A phenylalanine, set among the leucines and valines of a helix, is the most distinctive residue of this site on phosphoribosylaminoimidazolesuccinocarboxamide synthase from Gammaproteobacteria. A strand and some loops lie nearby.

The target sequence: TEVLVKKLKTIPVECVVRNYAAGSLCRRLGVEEGKELTPPTFELFFKDDALGDPMVNESQAIALGWATAEQLAKMKELTYQVNDVLKALFEAGNMLLVDF

The starting design, a 93-residue minibinder: NPFAGRRRYRIRLEAFDKDRGELHRADLTVFIPADMSDEDVIEFLRELVDVLVEAIAALDRAVRGARFDGAEIYVNDDGSVRLTGSFEPDDDD

Here is the predicted structure of the unmutated complex.
């Protein structure tokens, strides 16, 4: 049986965790590819195709009403916890998790 | 260079949003030993699939009309991970 759900307000922010410098981070900051990032970086992007999903910081997301500070803290904690586990699992297979 | 001797893989996690008829993606960038065959890579990923599927299911529930603010991660003693999400449906009609 199908469940019909009203559209709800979603958080229009995407987060990325990086363990190693690669891709756009290297181009943006002039960092050599392969540099290990300690601690891993946590980046936020505003999900808006017309703007090209620009990078934003936590205070901007809060001030513009996209998320509360508590929501971002939970997202950050969850994302770092997942990153720690996945990084360890990939390393057990002799693989490097660069970002997700 | 920690990337030496490795090939780059993009692993795409997809959760289908039935409300919108859209796939939602999370992309992982992983460097994998160059001498590892594609079949070996797939077999290793199968061992991670349960963790990844639980993560997708939790995110799928969060995306399908609830605010993303209730996801939980459980890490078992053997290193396995279980992701669960909780949903707060919008009560407004």
């Amino acid at each position: 049986t199908e469940v019909l759900v009203k559209k709800l307000k979603t958080i229009p922010v995407e987060c990325v965790v990086r363990n190693y410098a690669a891709g756009s981070l290297c181009r943006r900051l002039g960092v050599e590819e392969g540099k290990e990032l300690t601690p891993p970086t946590f980046e936020l992007f505003f999900k808006d195709d017309a703007l090209g999903d620009p990078m934003v910081n936590e205070s901007q997301a809060i001030a513009l009403g996209w998320a509360t500070a508590e929501q971002l803290a939970k997202m950050k904690e969850l994302t770092y916890q997942v990153n720690d586990v996945l990084k360890a699992l990939f390393e057990a297979g002799n693989m490097l998790l660069v970002d997700f | 260079n920690p990337f030496a001797g490795r090939r780059r893989y993009r692993i795409r996690l997809e959760a289908f949003d039935k409300d919108r008829g859209e796939l939602h993606r999370a992309d992982l960038t992983v460097f994998i030993p160059a001498d590892m065959s594609d079949e070996d890579v797939i077999e290793f990923l199968r061992e991670l699939v349960d963790v990844l599927v639980e993560a997708i299911a939790a995110l799928d529930r969060a995306v399908r009309g609830a605010r993303f603010d209730g996801a939980e991660i459980y890490v078992n003693d053997d290193g396995s991970v279980r992701l669960t999400g909780s949903f707060e449906p919008d009560d407004d009609d």

Every structure and binding effect here, however believable, is computed rather than measured. Mutations are always in the binder, and each mutant is compared with the baseline, the best design so far.

## Mutant 1: strand positions

What do F31->M and E88->R do to a starting design with no reliable pose?

Prediction: The pair is expected to enhance affinity and becomes the baseline. Binder M31 hydrogen-bonds backbone to backbone with target L96, while its flexible, greasy side chain lies against target L96 and V98. Binder R88 makes no lasting contact. That suggests methionine matters more, but neither mutation is tested alone.

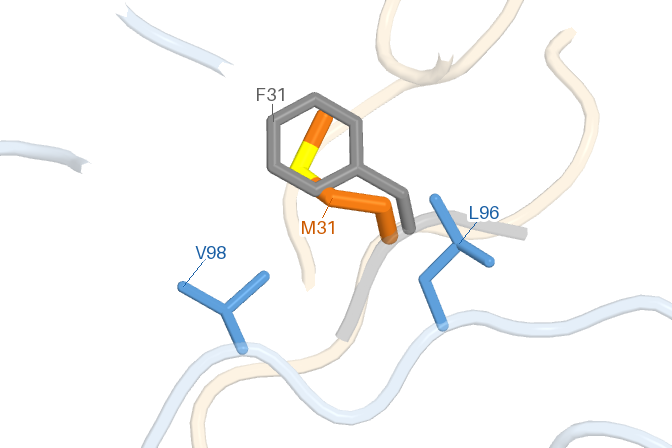
F31->M beside target L96 and V98, with the old side chain gray, the new one orange and target residues blue. These views use one predicted model apiece and draw its polar contacts as dashes; some don't hold up in repeat predictions, and the text doesn't count them.

## Mutant 2: along the strand

Does T29->N change anything?

Prediction: No real change in affinity is expected, and the baseline stays. Either residue forms backbone hydrogen bonds with target V98 and D99, and also hydrogen-bonds to D99. Packing merely shifts from V98 to D99, so these small polar side chains seem interchangeable.

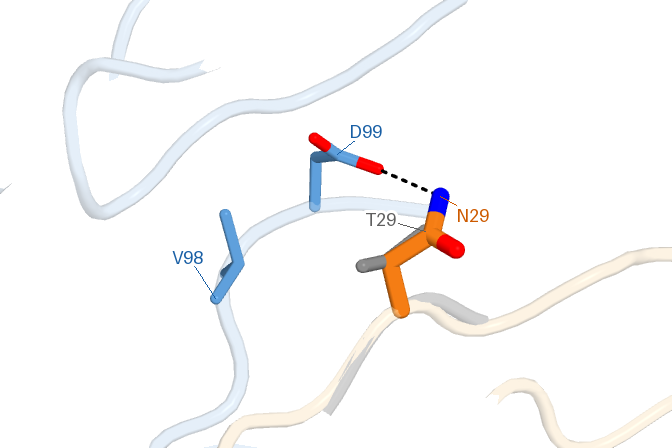
T29->N with target V98 and D99.

## Mutant 3: moving the rings

What if F3->M removes one aromatic ring and L28->Y adds another?

Prediction: This mutant ranks worse and is dropped. No reliable pose remains. In the baseline, loop residue F3 nestles among target Y20, E33, G34, L96 and V98, while strand residue L28 meets target F90, L97 and F100. Methionine may fill the first site poorly, or tyrosine may crowd the second.

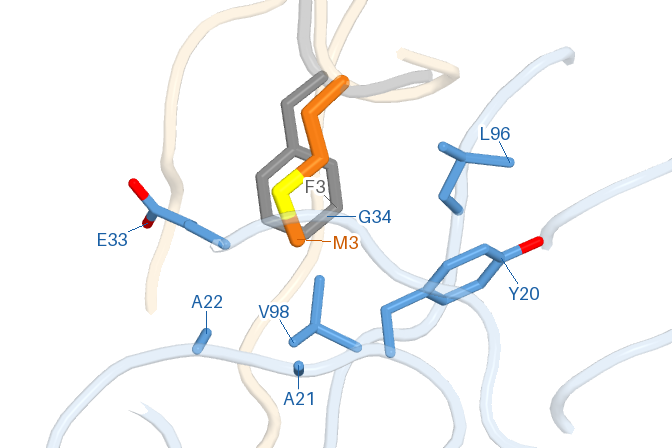
F3->M with target Y20, E33, G34, L96 and V98.

## Mutant 4: a helix charge

How does the binder take D60->A?

Prediction: It ranks about the same, so the mutation is not kept. Neither aspartate nor alanine holds a contact with the target from this helix position, which probably makes the charge dispensable.

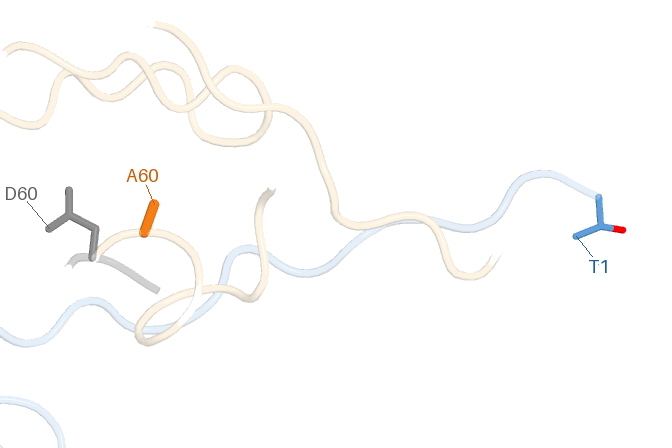
D60->A with target T1.

## Mutant 5: isoleucines

What comes of L28->I with A62->I?

Prediction: The pair is computed to be neutral, leaving the baseline in place. Binder I28 keeps target F90 and F100 but loses L97, which binder V30 picks up along with L96 as it leaves M95. In the binder's loop, I62 reaches target K74 and L78, where alanine had no lasting contact. Packing is rearranged without apparent benefit.

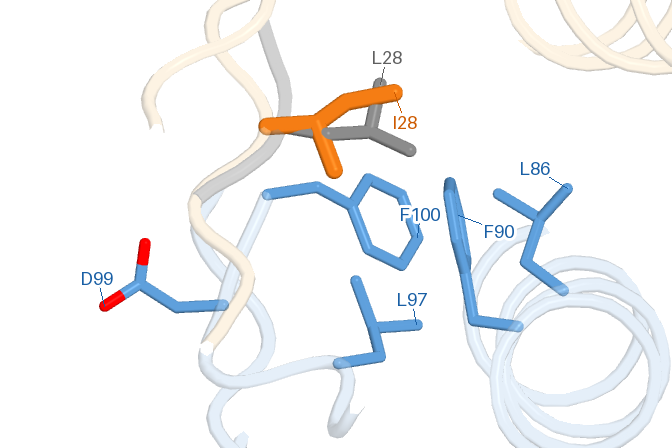
L28->I with target F90, L97 and F100.

## Mutant 6: beyond the helix

What happens when D60->A is joined by A62->G?

Prediction: This mutant is expected to be a stronger binder, and both mutations enter the baseline. A60 still has no lasting contact, and G62 only grazes target L78, which hardly explains the gain. Since D60->A alone was neutral, glycine is implicated, perhaps by letting the loop after the helix relax.

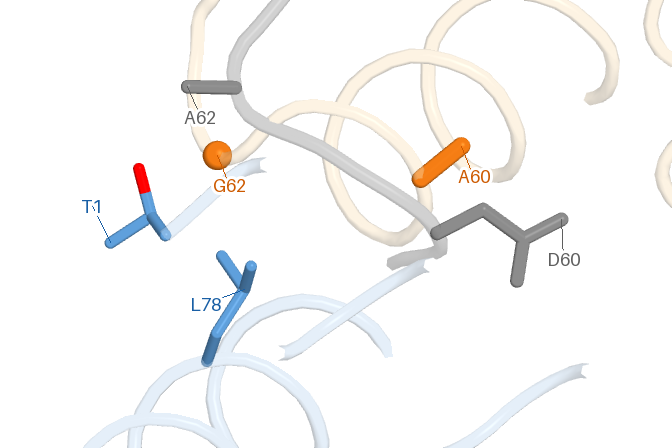
A62->G and D60->A with target T1 and L78.

## Mutant 7: the helix face

How do F44->R and L48->Q fare on the binder's helix?

Prediction: Expected affinity is essentially unchanged, and neither is adopted. F44 covers target F90, G93 and M95, whereas arginine retains only M95. Glutamine rests on target L89 as leucine did, and binder A55 gains target L86. The long stems of these polar side chains may supply enough nonpolar surface.

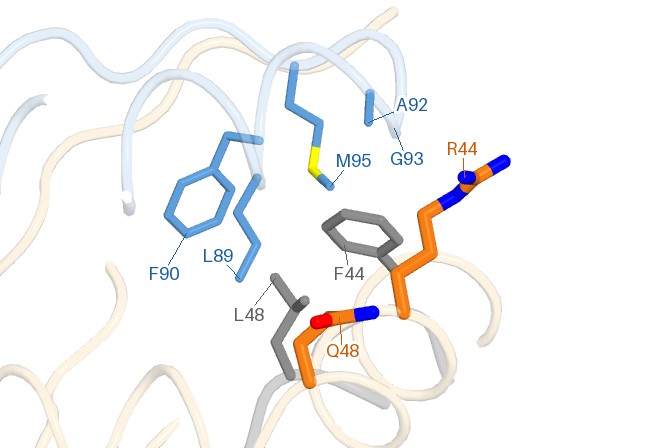
F44->R and L48->Q with target L89, F90, G93 and M95.

## Mutant 8: a ring and a longer acid

What follows from the strand mutations R6->F and D27->E?

Prediction: Together they are computed to be unfavorable, so the baseline holds. Phenylalanine keeps arginine's packing against target L96 but cannot hydrogen-bond to target N94. Either acid at position 27 just brushes target D99 and F100. Binder P2 loses target Y20, while binder L48 gains F90. The lost bond or a longer acid near D99 could be responsible.

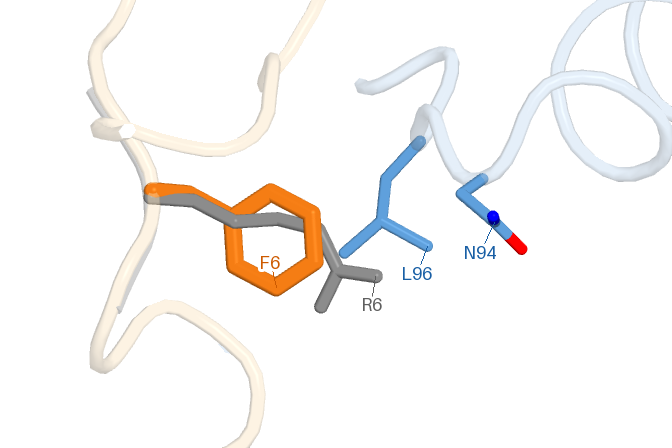
R6->F with target N94 and L96.

## Mutant 9: aliphatic side chains

And R6->L, paired with I32->A?

Prediction: The ranking barely moves, and both are set aside. Binder L6 packs against target L96, and A32 still touches target M95 as isoleucine did. The hydrogen bond to target N94 vanishes again, as does binder P2's contact with Y20, so those losses alone seem unlikely to explain mutant 8.

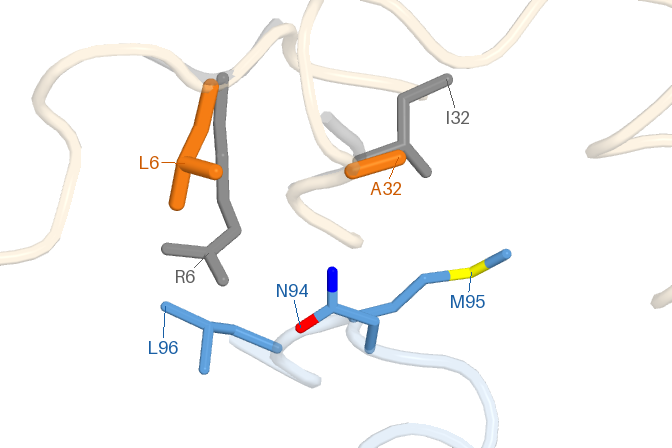
R6->L and I32->A with target N94, M95 and L96.

## Mutant 10: loop and strand

What does F3->M do alongside E22->Q and L23->A?

Prediction: The trio is expected to reduce affinity and is discarded. Methionine keeps target E33, G34 and V98 but lets go of Y20 and L96. Binder position 22 loses a faint touch on target K9, and 23 has no lasting contact either way. Binder A58 and L59 gain target L78 and F100, respectively, yet this apparently cannot offset the missing ring, the likeliest cause.

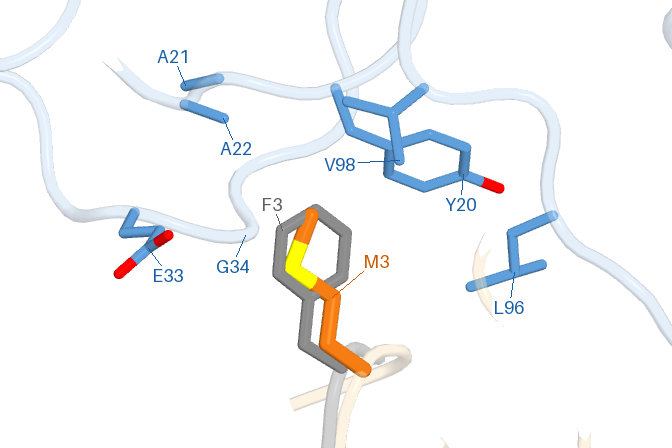
F3->M with target Y20, E33, G34, L96 and V98.

## Mutant 11: a short amide

What does L48->N do by itself?

Prediction: The mutation is computed to be favorable and joins the baseline. Asparagine contacts target L89 just as leucine did. Elsewhere, binder F44 gains L89 and A55 gains target L86, while binder L59 loses target L78. The shorter side chain may let the helices settle differently, since it forms no new hydrogen bond with the target.

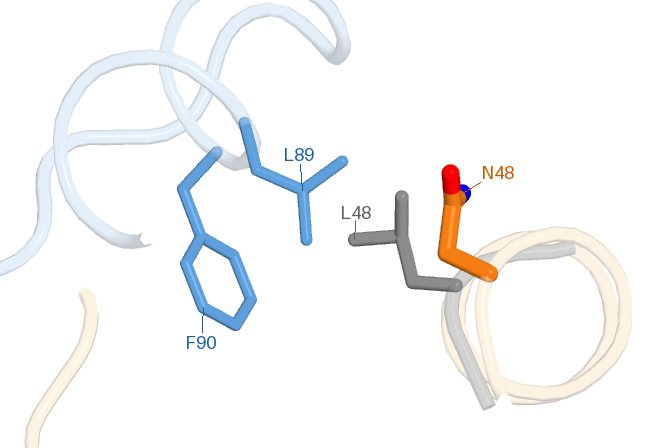
L48->N with target L89 and F90.

## Mutant 12: the periphery

Do R61->Y and S86->A matter?

Prediction: They are computed to make little difference and are left behind. On the binder's helix, tyrosine skims target T1 and V5, where arginine had no lasting contact. Binder position 86 stays unengaged. A salt bridge appears between binder E22 and target K9, but may be too peripheral to count.

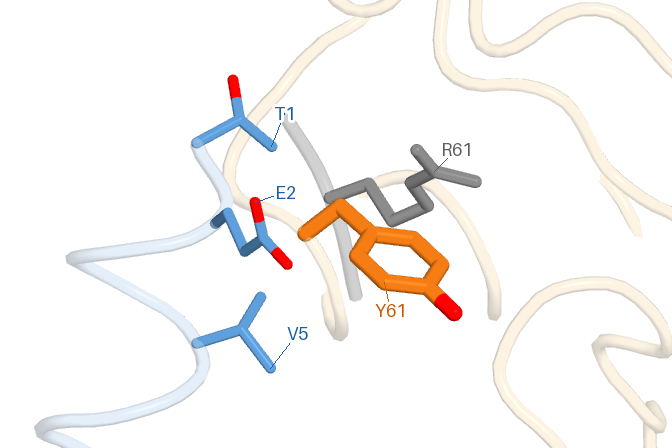
R61->Y with target T1, E2 and V5.

## Mutant 13: lysines

What about R20->K together with P33->K?

Prediction: This mutant ranks level with the baseline, which stays. Binder loop position 20 keeps its charge and still has no steady partner. On the strand, lysine leans on target N94 as proline did, suggesting that this contact needs no special shape.

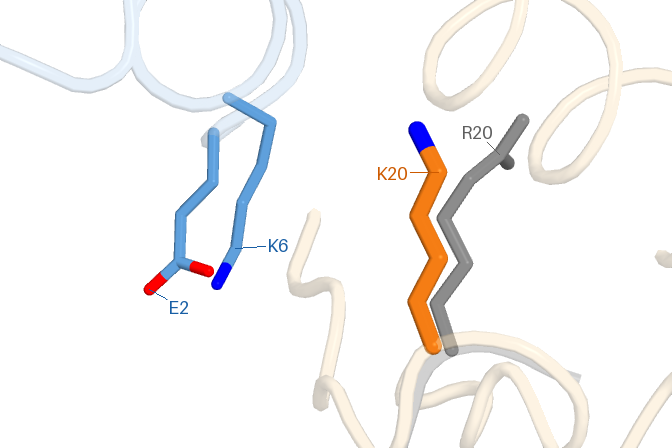
R20->K with target E2 and K6.

## Mutant 14: a branched residue in the loop

How does F3->V work out with D27->E?

Prediction: A weaker binder is expected, so neither is retained. Valine reaches target Y20 and G34 but not E33, L96 or V98. Binder P2 also loses target G34, and M31 its packing on L96. Valine looks too small to bridge the target's loops and strand. However, D27->E, still barely meeting target D99 and F100, also appeared in unfavorable mutant 8 and may contribute.

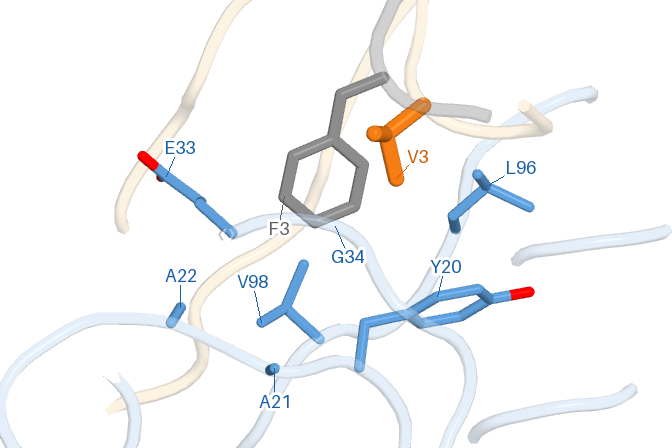
F3->V with target Y20, E33, G34, L96 and V98.

## Mutant 15: strand and helix

What is the effect of combining A26->L, T29->N and V51->R?

Prediction: The combination ranks better, and all three are carried forward. Binder L26 reaches target F100, which alanine did not. N29 preserves the hydrogen bonds with target V98 and D99 but gives up packing on V98. R51 only skims target V85 and L89, where valine packed against L89. Leucine against an aromatic ring is a plausible source of the gain, though it is not isolated.

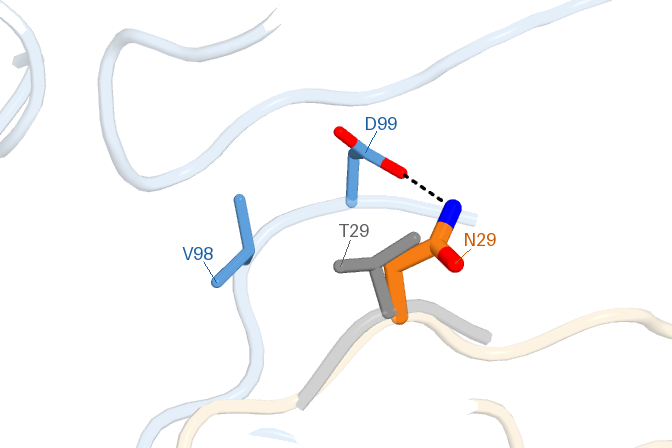
T29->N with target V98 and D99.

## Mutant 16: charge and size

Where do R46->E and L52->A lead?

Prediction: The pair is expected to reduce affinity and is not kept. Binder position 46 has no lasting contact with either charge. L52 presses against target L89 and F90, whereas alanine only grazes L86. Binder L28 gains target L86, and V30 trades target L97 for M95, perhaps adjusting to a gap between the helices.

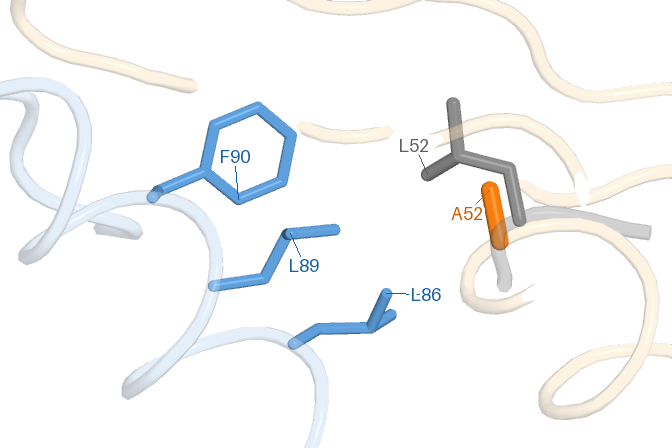
L52->A with target L86, L89 and F90.

## Mutant 17: a proline

What happens with M31->P, A34->D and V53->L?

Prediction: This mutant ranks far worse, lacks a credible pose and is rejected. Binder A34 and V53 had no lasting contacts, but M31 pairs with the backbone of target L96 and packs against L96 and V98. Proline has no amide hydrogen and distorts strands, making it the leading suspect.

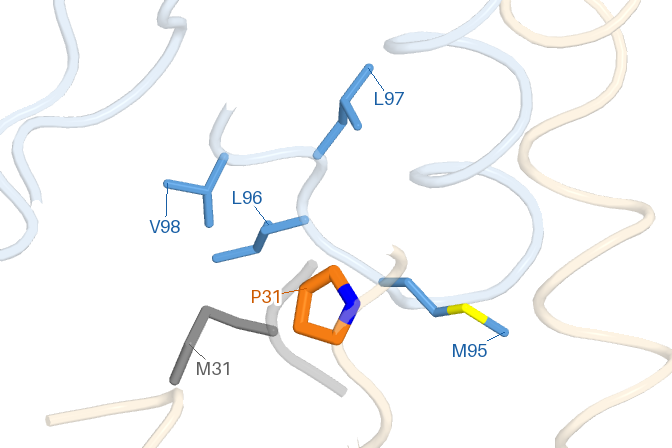
M31->P, laid onto the baseline's pose, with target M95, L96, L97 and V98.

## Mutant 18: polar side chains

How does the interface respond to F3->H, L28->E and A55->S?

Prediction: A far weaker binder is expected, with no dependable pose, and the baseline stands. Histidine puts a smaller, polar ring between target Y20 and V98. Glutamate brings charge among target F90, L97 and F100, and serine adds a hydroxyl beside target L86. Burying polar groups is costly, though the blame cannot be divided here.

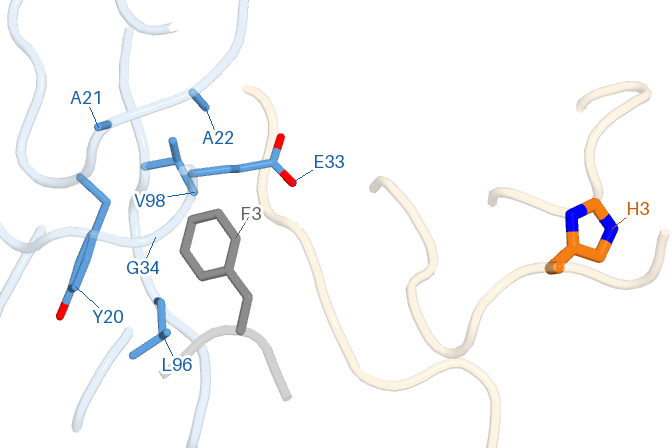
F3->H, laid onto the baseline's pose, with target Y20, E33, G34, L96 and V98.

## Mutant 19: alanine alone

What does L52->A do without R46->E?

Prediction: It is computed to be unfavorable and is discarded. Leucine's packing against target L89 and F90 disappears, and alanine holds no contact. Binder R51 gains L89, A55 gains target V82, and V30 again swaps target L97 for M95, without making up the loss. Removing this leucine could therefore account for mutant 16.

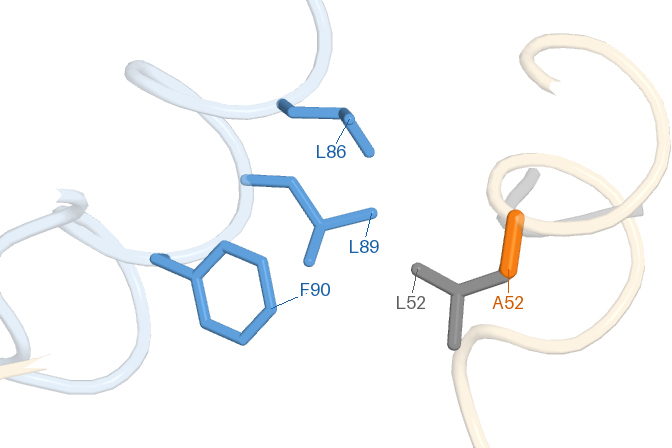
L52->A with target L86, L89 and F90.

## What the target wants

Mutant 15 is the overall best, ranking far better than the start, with a confidently predicted interface. It carries A26->L, T29->N, F31->M, L48->N, V51->R, D60->A, A62->G and E88->R.

Its sequence: NPFAGRRRYRIRLEAFDKDRGELHRLDLNVMIPADMSDEDVIEFLRENVDRLVEAIAALARGVRGARFDGAEIYVNDDGSVRLTGSFRPDDDD

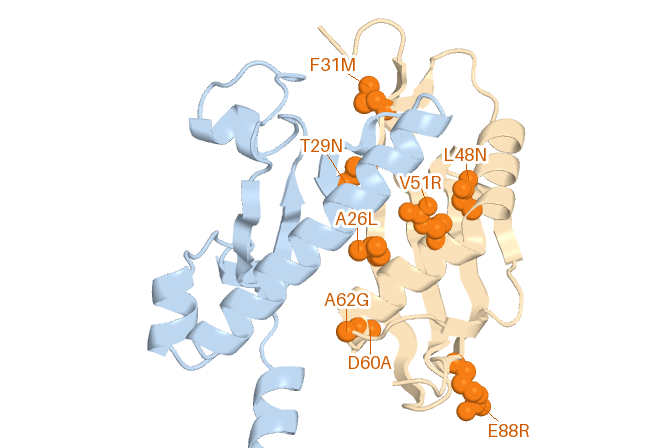
The whole final complex, with the target pale blue, the binder pale orange and side chains that differ from the start as orange spheres.

The predictions favor a binder strand that pairs with target L96, V98 and D99, with methionine at binder position 31 and threonine or asparagine at 29. They favor nonpolar cover for target F90, L97 and F100, from leucine or isoleucine at binder 28, supported by L26 and V30. Binder F3 bridges target Y20 and V98, and every mutant replacing it ranks worse, though always with other mutations present.

On the binder's helix, the predictions favor leucine at 52 against target L89 and F90 and a short asparagine at 48, with glycine at 62 in the loop beyond. Binder positions 20, 33 and 60 appear more forgiving. The modelled results argue against shrinking L52 and, less directly, against losing F3, placing proline in the paired strand, or putting tyrosine or a charge at 28.